The target is holo-[acyl-carrier-protein] synthase from Spirochaetia: MIHGIGVDIVHVPEFAAALKEPGTTFFQRYFSRVECDYCEFAPYDQRAYRYAVRYAAKEACLKALDGARIHSPAAFRFEYPEASVCKDEYGRPYFQFHGRLADYVSALQLQSRLSLSHTGDYAIAQVSMECVV

The starting antibody Fv, numbered sequentially along each chain: VH: DVQLQESGPSLVKPSQTLSLTCSVTGDSVSDGLWSWIRKFPGNRLEYMGYVDDGDGIYYNPSLKSRISITRDTSKNQYYLDLNSVTTEDTATYYCANGAGRYWGQGTLVTVSA VL: DIVLTQSPATLSVTPGNSVSLSCRASQSVSNDLHWYQQKSHESPRLLIKFASQSLSGIPSRFSGSGSGTDFTLSINSVETEDFGMYFCQQLMQLPLTFGGGTKLEIK

Computed backbone of the complex, before any changes:
């Protein structure tokens, strides 16, 4: 049973400019250490895209969690590093949840699905949350 | 942590293909960016190219028609093929995660008759 | 191609003293510059990422500074284990390029 669906689109060049801001806490706020290690040792253009699509994934995740809350205020906030984007042995993206978000997802018995894509200057992420009971 | 180990021949004849294997532990070659870098006699480093998880491939233009970088996710390995080698391809060859986050130990490949 | 020029080519130092190594880029690389150490018979080791960011497991005596075209690696109170080659690398533009290196040796 679908609990919710989220989508987010990021304009990579505008996102990339934020990554170069001196003294930024942006990386600490939005990405796990695993994600930073994955993204930071790539050429600039590849790096900006890799961060952008992961940022979009977290925004889409938030929207998918709110899918059952139509007409209600958002009730749950998570620190974005708690929704860490990983790849399986075949390169398929998925979430690994941590901290309070992991407890919340487990309590609601949710299973996530994640898909990522990009073209030109844009990166997109789609998340579905499915109740397994 | 990520560990990388190069393997392959230490001696290759001119005009042959140099083929090297990088074996990876502690991470999956299906994820991230995986590079080959070489160091010539005289300490000059050259970035050769990469394969990434989006089927993206990059080859240094200085090598473009001679180089191929591929991977085998079932063995957790990735490979370098360098065609039509000359004595100027004599170098220590390194595999690396990303553009240099983690490096293998390096393997010296000599090209001579 | 972005050329990275390292100076000096060789730097002789007495252990306990501090040194600075220079890397200059032929065009701006913003903060996309990394520093590596390579000791004899070893592979390169990442010391400093993004011009000035430290890494876990790297002694605090290593620090980096600079942005754009001029970068410096500083080693405060050099230890005998610090002797070897030091390289800079830029990730701003393909092809990725390295500097020619600075050899740090005992005086």
């Amino acid at each position: 049973m679908i609990h919710g669906i989220g989508v987010d689109i990021v304009h990579v060049p505008e996102f990339a400019a934020a990554l170069k801001e001196p003294g930024t806490t942006f990386f600490q706020r939005y990405f796990s250490r695993v994600e930073c290690d994955y993204c930071e040792f790539a050429p600039y253009d590849q790096r900006a895209y890799r961060y952008a699509v992961r940022y979009a994934a977290k925004e889409a995740c938030l929207k998918a969690l709110d899918g059952a809350r139509i007409h209600s205020p958002a009730a749950f906030r998570f620190e974005y590093p708690e929704a860490s984007v990983c790849k399986d042995e075949y390169g398929r993206p998925y979430f690994q949840f941590h901290g309070r978000l992991a407890d919340y997802v487990s309590a609601l018995q949710l299973q996530s699905r994640l898909s990522l894509s990009h073209t030109g200057d844009y990166a997109i992420a789609q998340v579905s949350m499915e109740c397994v009971v | 942590d990520v560990q990388l180990q190069e393997s392959g021949p230490s001696l290759v004849k001119p005009s042959q293909t140099l083929s090297l294997t990088c074996s990876v532990t502690g991470d999956s070659v299906s994820d991230g960016l995986w590079s080959w870098i070489r160091k010539f006699p005289g300490n000059r480093l050259e970035y050769m190219g990469y394969v990434d998880d989006g089927d993206g491939i990059y080859y240094n233009p200085s090598l473009k028609s001679r180089i191929s970088i591929t991977r085998d996710t079932s063995k957790n390995q990735y490979y370098l093929d360098l065609n039509s080698v000359t004595t100027e391809d004599t170098a220590t060859y390194y595999c690396a995660n990303g553009a240099g986050r983690y490096w293998g130990q390096g393997t010296l490949v000599t090209v001579s008759a | 191609d972005i050329v990275l020029t390292q100076s000096p080519a060789t730097l002789s130092v007495t252990p306990g003293n501090s040194v600075s190594l220079s890397c200059r880029a032929s065009q701006s690389v913003s903060n996309d510059l990394h520093w590596y150490q390579q000791k004899s018979h070893e592979s390169p080791r990442l010391l400093i990422k993004f011009a000035s960011q430290s890494l876990s497991g790297i002694p605090s005596r290593f620090s980096g500074s600079g942005s754009g075209t001029d970068f410096t690696l500083s080693i405060n109170s050099v230890e005998t284990e610090d002797f070897g080659m030091y390289f800079c690398q830029q990730l701003m533009q393909l092809p990725l390029t390295f500097g020619g290196g600075t050899k740090l040796e005992i005086k």

Every structure here is computed, and so is every judgment of whether a change helps or hurts binding.

## Trial 1

We change heavy-chain D to G at position 31 and L to Y at 33, and light-chain M to N at 92 and L to N at 94. The old residues touch target Y38 and K87, A42, Y44 and P43, respectively. This variant is predicted to associate less readily than the starting design. Its placement is uncertain, but lost hydrophobic contact may contribute.

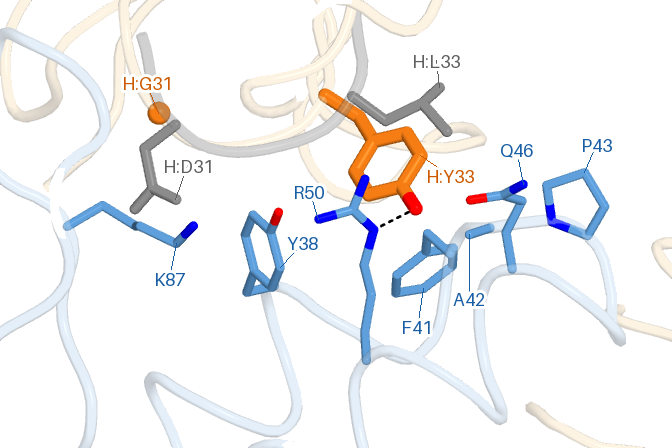
Heavy-chain L to Y at 33 and D to G at 31 near target Y38, A42 and K87, with old side chains gray, new ones orange and target residues blue. Here and below, any dashes link polar atoms that lie close in one sampled model; the text goes by what most predictions agree on, which may be fewer bonds.

## Trial 2

Heavy-chain Y50, grazing target P43 and Q46, becomes G; D52, salt-bridged to target R50, becomes F; and G98, grazing target F41, becomes A. Light-chain L91, against target F41, becomes F. The computed verdict is strongly destabilizing. No reliable pose emerges, though phenylalanine cannot replace that salt bridge.

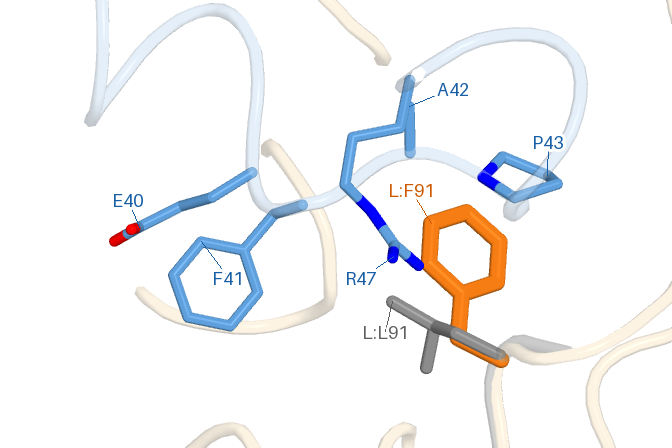
Light-chain L to F at 91, overlaid on the earlier pose near target F41 and P43.

## Trial 3

Heavy-chain D31, against target Y38 and K87, becomes N, and D55, without steady contact, becomes E. Light-chain S30, brushing target K20, becomes Y, and M92, against target Y44, becomes S. In summary, a predicted improvement, and all four changes enter the working design.

Heavy-chain N31 keeps K87 and hydrogen-bonds to the target's D88 backbone, while heavy-chain S28 gains a bond to the E89 backbone. Light-chain Y30 lies against K20. These gains may outweigh lighter contact with Y44 and the light chain's lost polar bonds to K20.

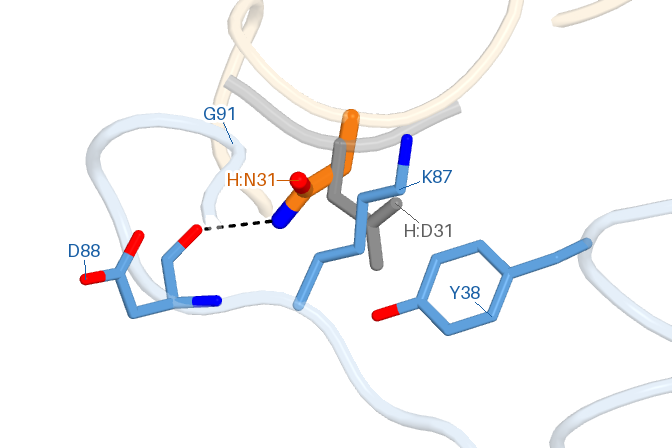
Heavy-chain D to N at 31 near target Y38, K87 and D88.

## Trial 4

Heavy-chain S30, bonded to the target's E89 backbone, becomes G; Y50, now engaging target P43 and Q46, becomes L; and D53, salt-bridged to target R50 and K87, becomes E. Light-chain L91 becomes Y. Once these are made, the predicted interaction is badly undermined. The pose is unresolved, but losing both hydrogen-bonding hydroxyls could matter.

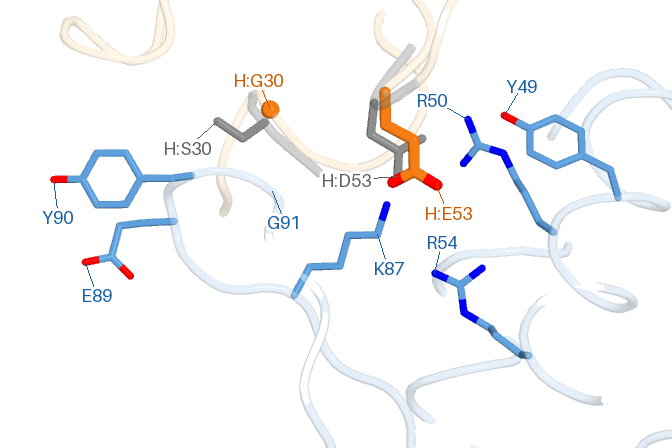
Heavy-chain D to E at 53 and S to G at 30, overlaid on the earlier pose near target R50, K87 and E89.

## Trial 5

Heavy-chain S28, bonded to target E89, becomes D, and G32, skimming target R50, becomes S. Light-chain L91, beside target F41, again becomes Y. The variant is expected to associate far less readily than the working design. Without a dependable structure, we can only suspect repulsion from E89 or crowding near F41.

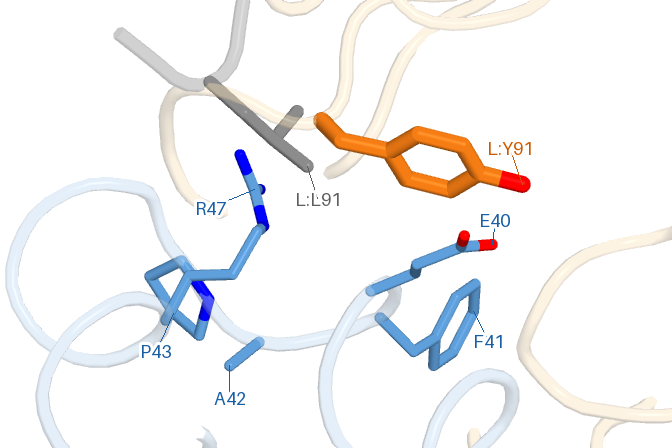
Light-chain L to Y at 91 near target F41 and P43.

## Trial 6

We change heavy-chain S to T at position 30 and D to Y at 52, and light-chain Y to G at 30. The old residues contact target E89 and Y90, R50, and K20, respectively. The modelled verdict is sharply destabilizing. The antibody sits differently, with heavy-chain Y52 against target Y38 and neither position 30 in steady contact. That new contact apparently cannot repay the lost anchors.

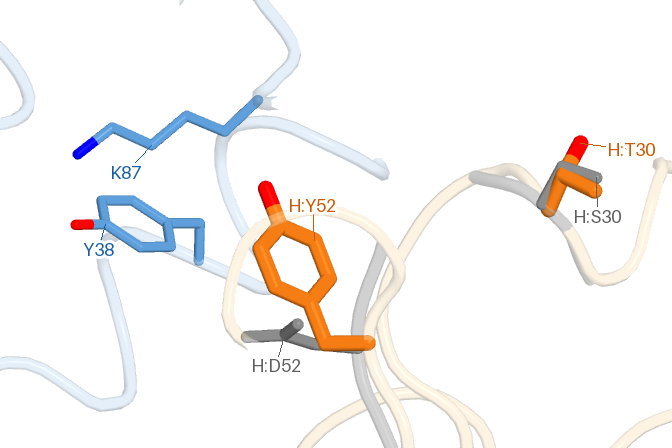
Heavy-chain D to Y at 52 and S to T at 30 near target Y38 and K87, with the old binder overlaid on the new pose.

## Trial 7

Heavy-chain R101 and light-chain K49, both salt-bridged to target E40, become Y and N. Light-chain D32, paired with target R47, becomes L, and L94, against target P43, becomes S. Taken together, a large predicted setback. No placement is trustworthy, but removing so much charge pairing is a plausible cause.

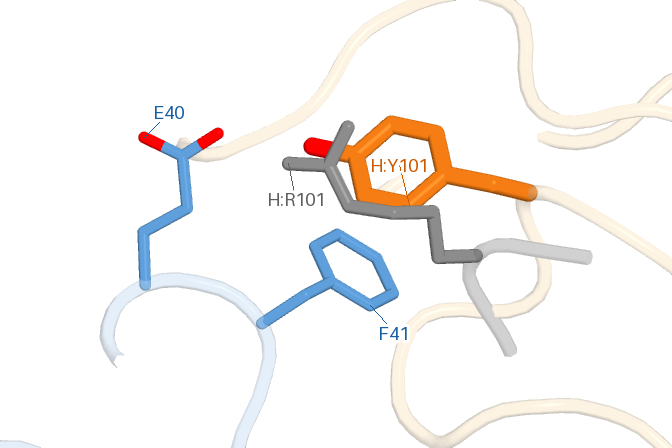
Heavy-chain R to Y at 101, overlaid on the earlier pose near target E40 and F41.

## Trial 8

Heavy-chain Y50, against target P43 and Q46, becomes Q. Light-chain N31, without steady contact, becomes Y; K49, paired with target E40, becomes W; and F50, against target E40 and R47, becomes D. With these changes, the computed interaction is severely weakened. The geometry is uncertain, though E40 would lose a positive partner and gain a negative neighbor.

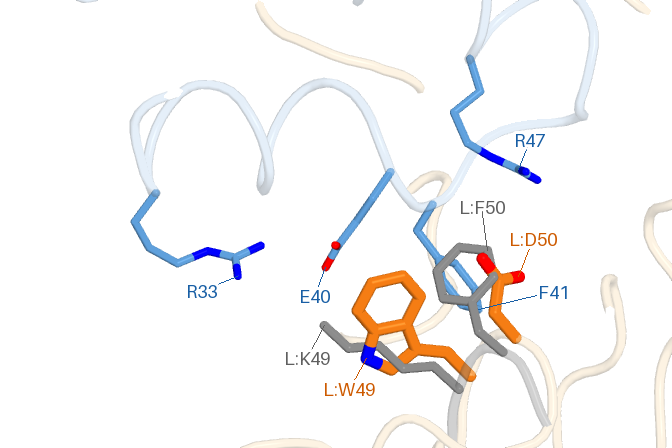
Light-chain F to D at 50 and K to W at 49, overlaid on the earlier pose near target E40 and R47.

## Trial 9

Heavy-chain S30, touching target E89 and Y90, becomes Q, and G32, skimming target R50, becomes F. Light-chain S92, brushing target Y44, becomes N. This variant is predicted to associate more readily, and it becomes the working design.

In the first heavy-chain loop, F32 rests against target D37 and Y38, Q30 meets target G91, and N31 gains contact with Y38. Light-chain N92 only grazes target K20 and Y44. A ring plausibly covers surface that glycine leaves bare, although no change is tested alone.

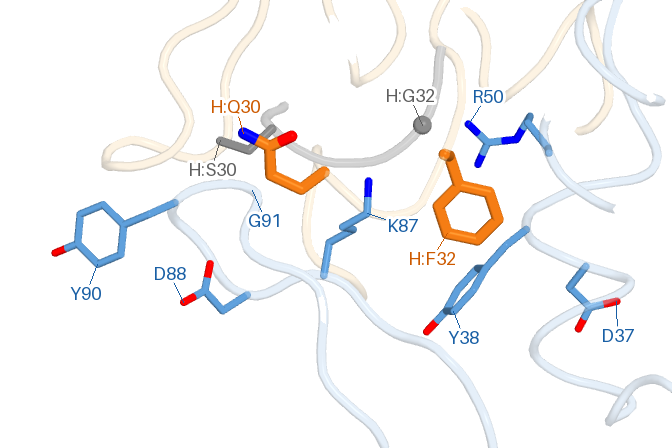
Heavy-chain S to Q at 30 and G to F at 32 near target D37, Y38 and G91.

## Trial 10

Heavy-chain N31, engaging target Y38, R50 and K87, becomes S, and F32, against target D37 and Y38, becomes Y. Light-chain Y30, against target K20, becomes H. The predicted verdict is heavily destabilizing.

Both new rings keep a contact, but the pose shifts and heavy-chain S31 merely brushes Y38. Heavy-chain E55 gains a salt bridge to K87, while D53 loses both of its own. Asparagine may help hold that network in place.

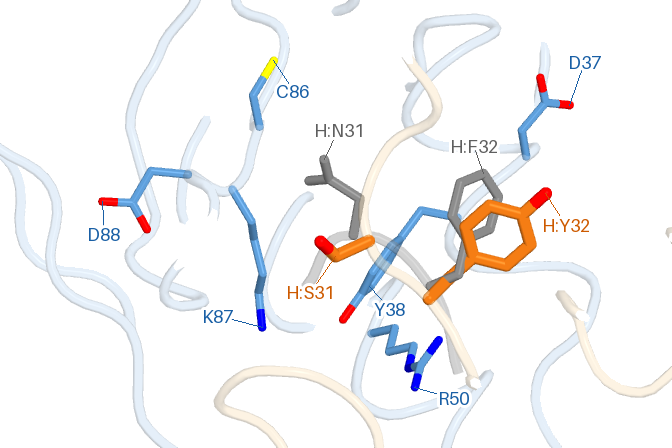
Heavy-chain F to Y at 32 and N to S at 31 near target Y38, R50 and K87.

## Trial 11

Heavy-chain D27, hydrogen-bonded to target Y38, becomes P. Light-chain D32, paired with target R47, becomes E, and L96, against target P43, becomes F. Overall, a major computed setback. No pose is reliable enough to explain it, although proline cannot reproduce aspartate's side-chain hydrogen bonding.

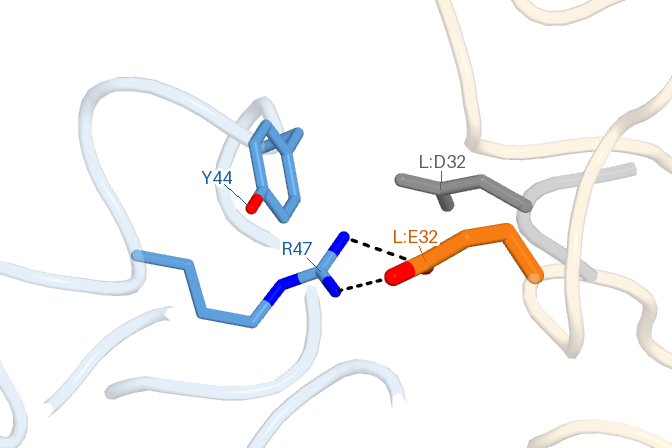
Light-chain D to E at 32 near target Y44 and R47.

## Trial 12

We change heavy-chain Q to N at position 30, F to R at 32 and Y to N at 50, and light-chain L to I at 94. The old residues touch target G91, D37 and Y38, P43 and Q46, and P43, respectively. Once these are made, the predicted interaction is undermined.

Heavy-chain R32 and E55 form salt bridges with target D37 and R54, and heavy-chain N30 bonds to the target's D88 backbone. But heavy-chain N50 hardly reaches P43, and light-chain I94 has no steady contact. The new polar bonds seem a poor trade for close packing.

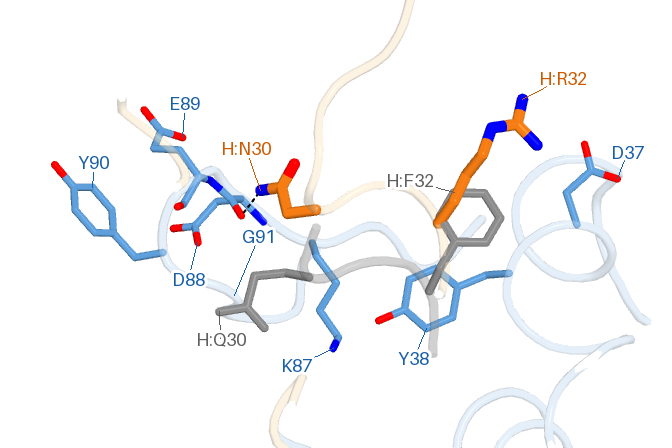
Heavy-chain Q to N at 30 and F to R at 32 near target D37, Y38 and D88.

## Trial 13

Heavy-chain F32, against target D37 and Y38, becomes M; L33, now against target P43 and Q46, becomes W; and G100, skimming target F41, becomes R. The variant is expected to associate much less readily. Its position is unclear, but the larger side chains may crowd the F41 to Q46 stretch.

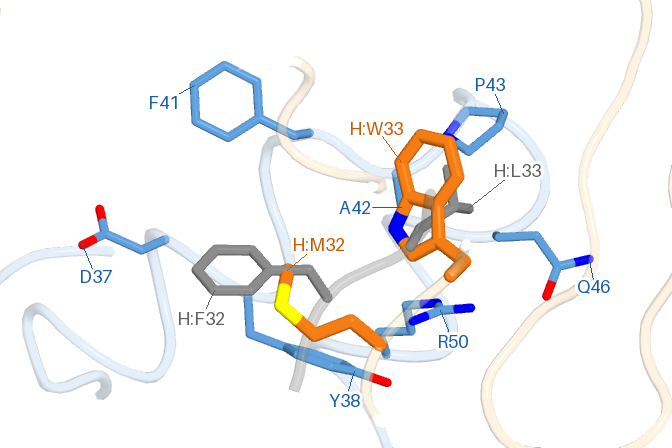
Heavy-chain L to W at 33 and F to M at 32 near target Y38, P43 and Q46.

## Trial 14

Heavy-chain N31 and D53, which both engage target R50 and K87, become S and Y. Light-chain N92, grazing target K20 and Y44, becomes L. The computed verdict is strongly destabilizing. Light-chain L92 settles against Y44, but the pose shifts, heavy-chain S31 loses steady contact, and Y53 only brushes target Y90 and G91. Losing the polar network probably dominates.

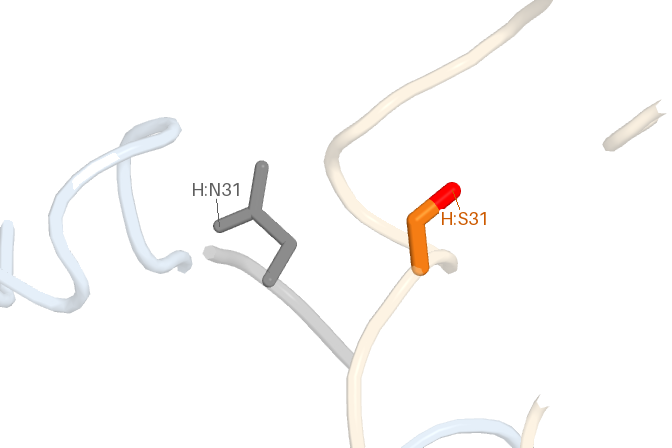
Heavy-chain N to S at 31, with the old binder overlaid on the new pose and no target residue close enough to draw.

## Trial 15

Heavy-chain S28, grazing target K87 through E89, becomes L. Heavy-chain L33 and Y50, both against target P43 and Q46, become K and W. Light-chain L91, backbone-bonded to target Y44, becomes P. In sum, a large predicted setback. The pose is doubtful, but charge beside P43 or a proline-distorted loop could be costly.

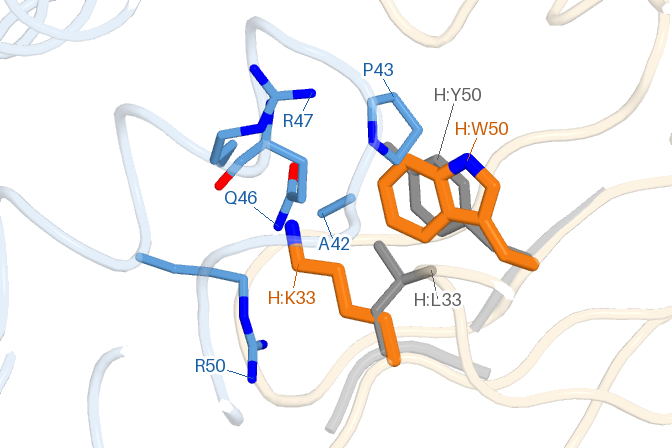
Heavy-chain L to K at 33 and Y to W at 50, overlaid on the earlier pose near target P43 and Q46.

## Trial 16

Heavy-chain F32, against target D37 and Y38, becomes L, and D52, bonded to target Q46 and R50, becomes S. Light-chain F50, against target E40 and R47, becomes W, and L91, against target F41, becomes H. With these made, the modelled interaction is greatly weakened. No dependable structure explains why, though every tested replacement of light-chain L91 accompanies a steep decline.

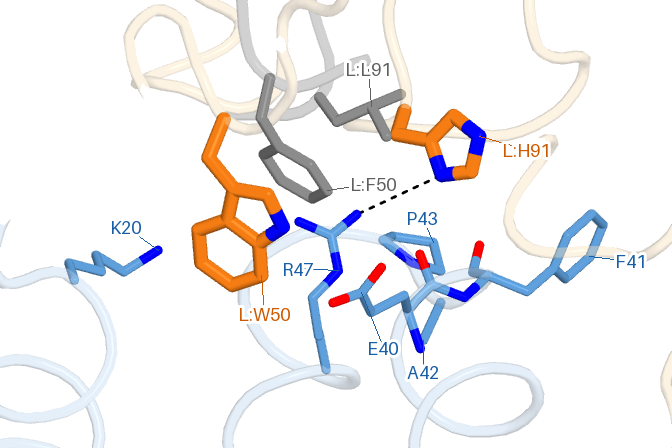
Light-chain L to H at 91 and F to W at 50 near target E40, F41 and R47.

## Trial 17

Heavy-chain D52, bonded to target Q46 and R50, becomes E. Light-chain N31, without steady contact, becomes D, and D32, paired with target R47, becomes G. This variant is predicted to associate far less readily.

Light-chain D31 takes over R47 and touches target Y44, while G32 has no steady partner. Neither does heavy-chain E52, and Y50 loses its hold on target P43 and Q46. Keeping the charge seems insufficient without the right geometry.

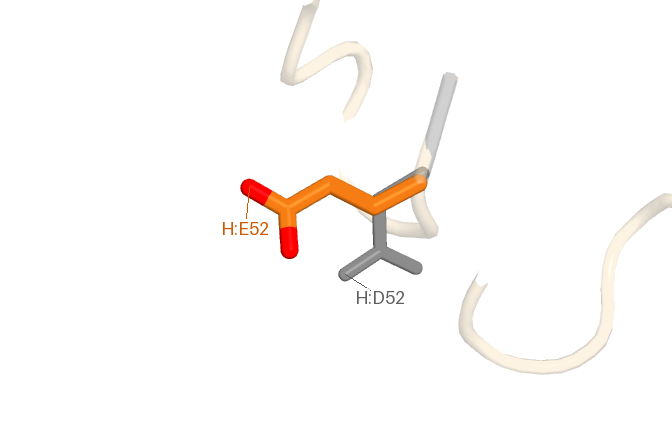
Heavy-chain D to E at 52, with the old binder overlaid on the new pose and no target residue close enough to draw.

## What the predictions favor

The best design combines the changes from trials 3 and 9, and is predicted to bind far better than the start, with a confidently modelled interface: VH: DVQLQESGPSLVKPSQTLSLTCSVTGDSVQNFLWSWIRKFPGNRLEYMGYVDDGEGIYYNPSLKSRISITRDTSKNQYYLDLNSVTTEDTATYYCANGAGRYWGQGTLVTVSA VL: DIVLTQSPATLSVTPGNSVSLSCRASQSVYNDLHWYQQKSHESPRLLIKFASQSLSGIPSRFSGSGSGTDFTLSINSVETEDFGMYFCQQLNQLPLTFGGGTKLEIK

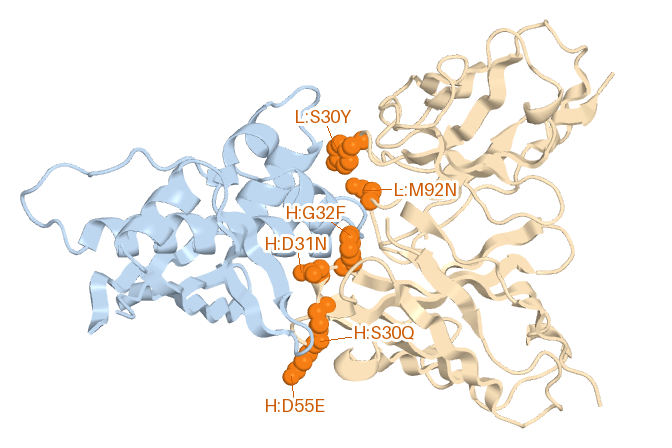
The final complex, with the target pale blue, the binder pale orange and changed side chains as orange spheres.

Changes always come in groups, so individual preferences remain inferences. The predictions favor close, largely hydrophobic packing around target F41 and P43. Light-chain H34, L46 and L91 and heavy-chain A99 and R101 surround F41, while light-chain L94 and L96 and heavy-chain L33 and Y50 cover P43. Backbone hydrogen bonds join heavy-chain A99 to F41 and light-chain L91 to target Y44.

Around this core, they favor matched charges: short aspartates at heavy-chain 52 and 53 for target R50 and K87, aspartate at light-chain 32 for target R47, and lysine at light-chain 49 for target E40, with light-chain F50 alongside.

The predicted gains come at the edges, with heavy-chain Q30 at target G91, N31 hydrogen-bonding to target K87, F32 against target D37 and Y38, and light-chain Y30 against target K20. The models argue against replacing light-chain L91 or heavy-chain Y50, lengthening or neutralizing those aspartates, and giving up close packing for extra salt bridges.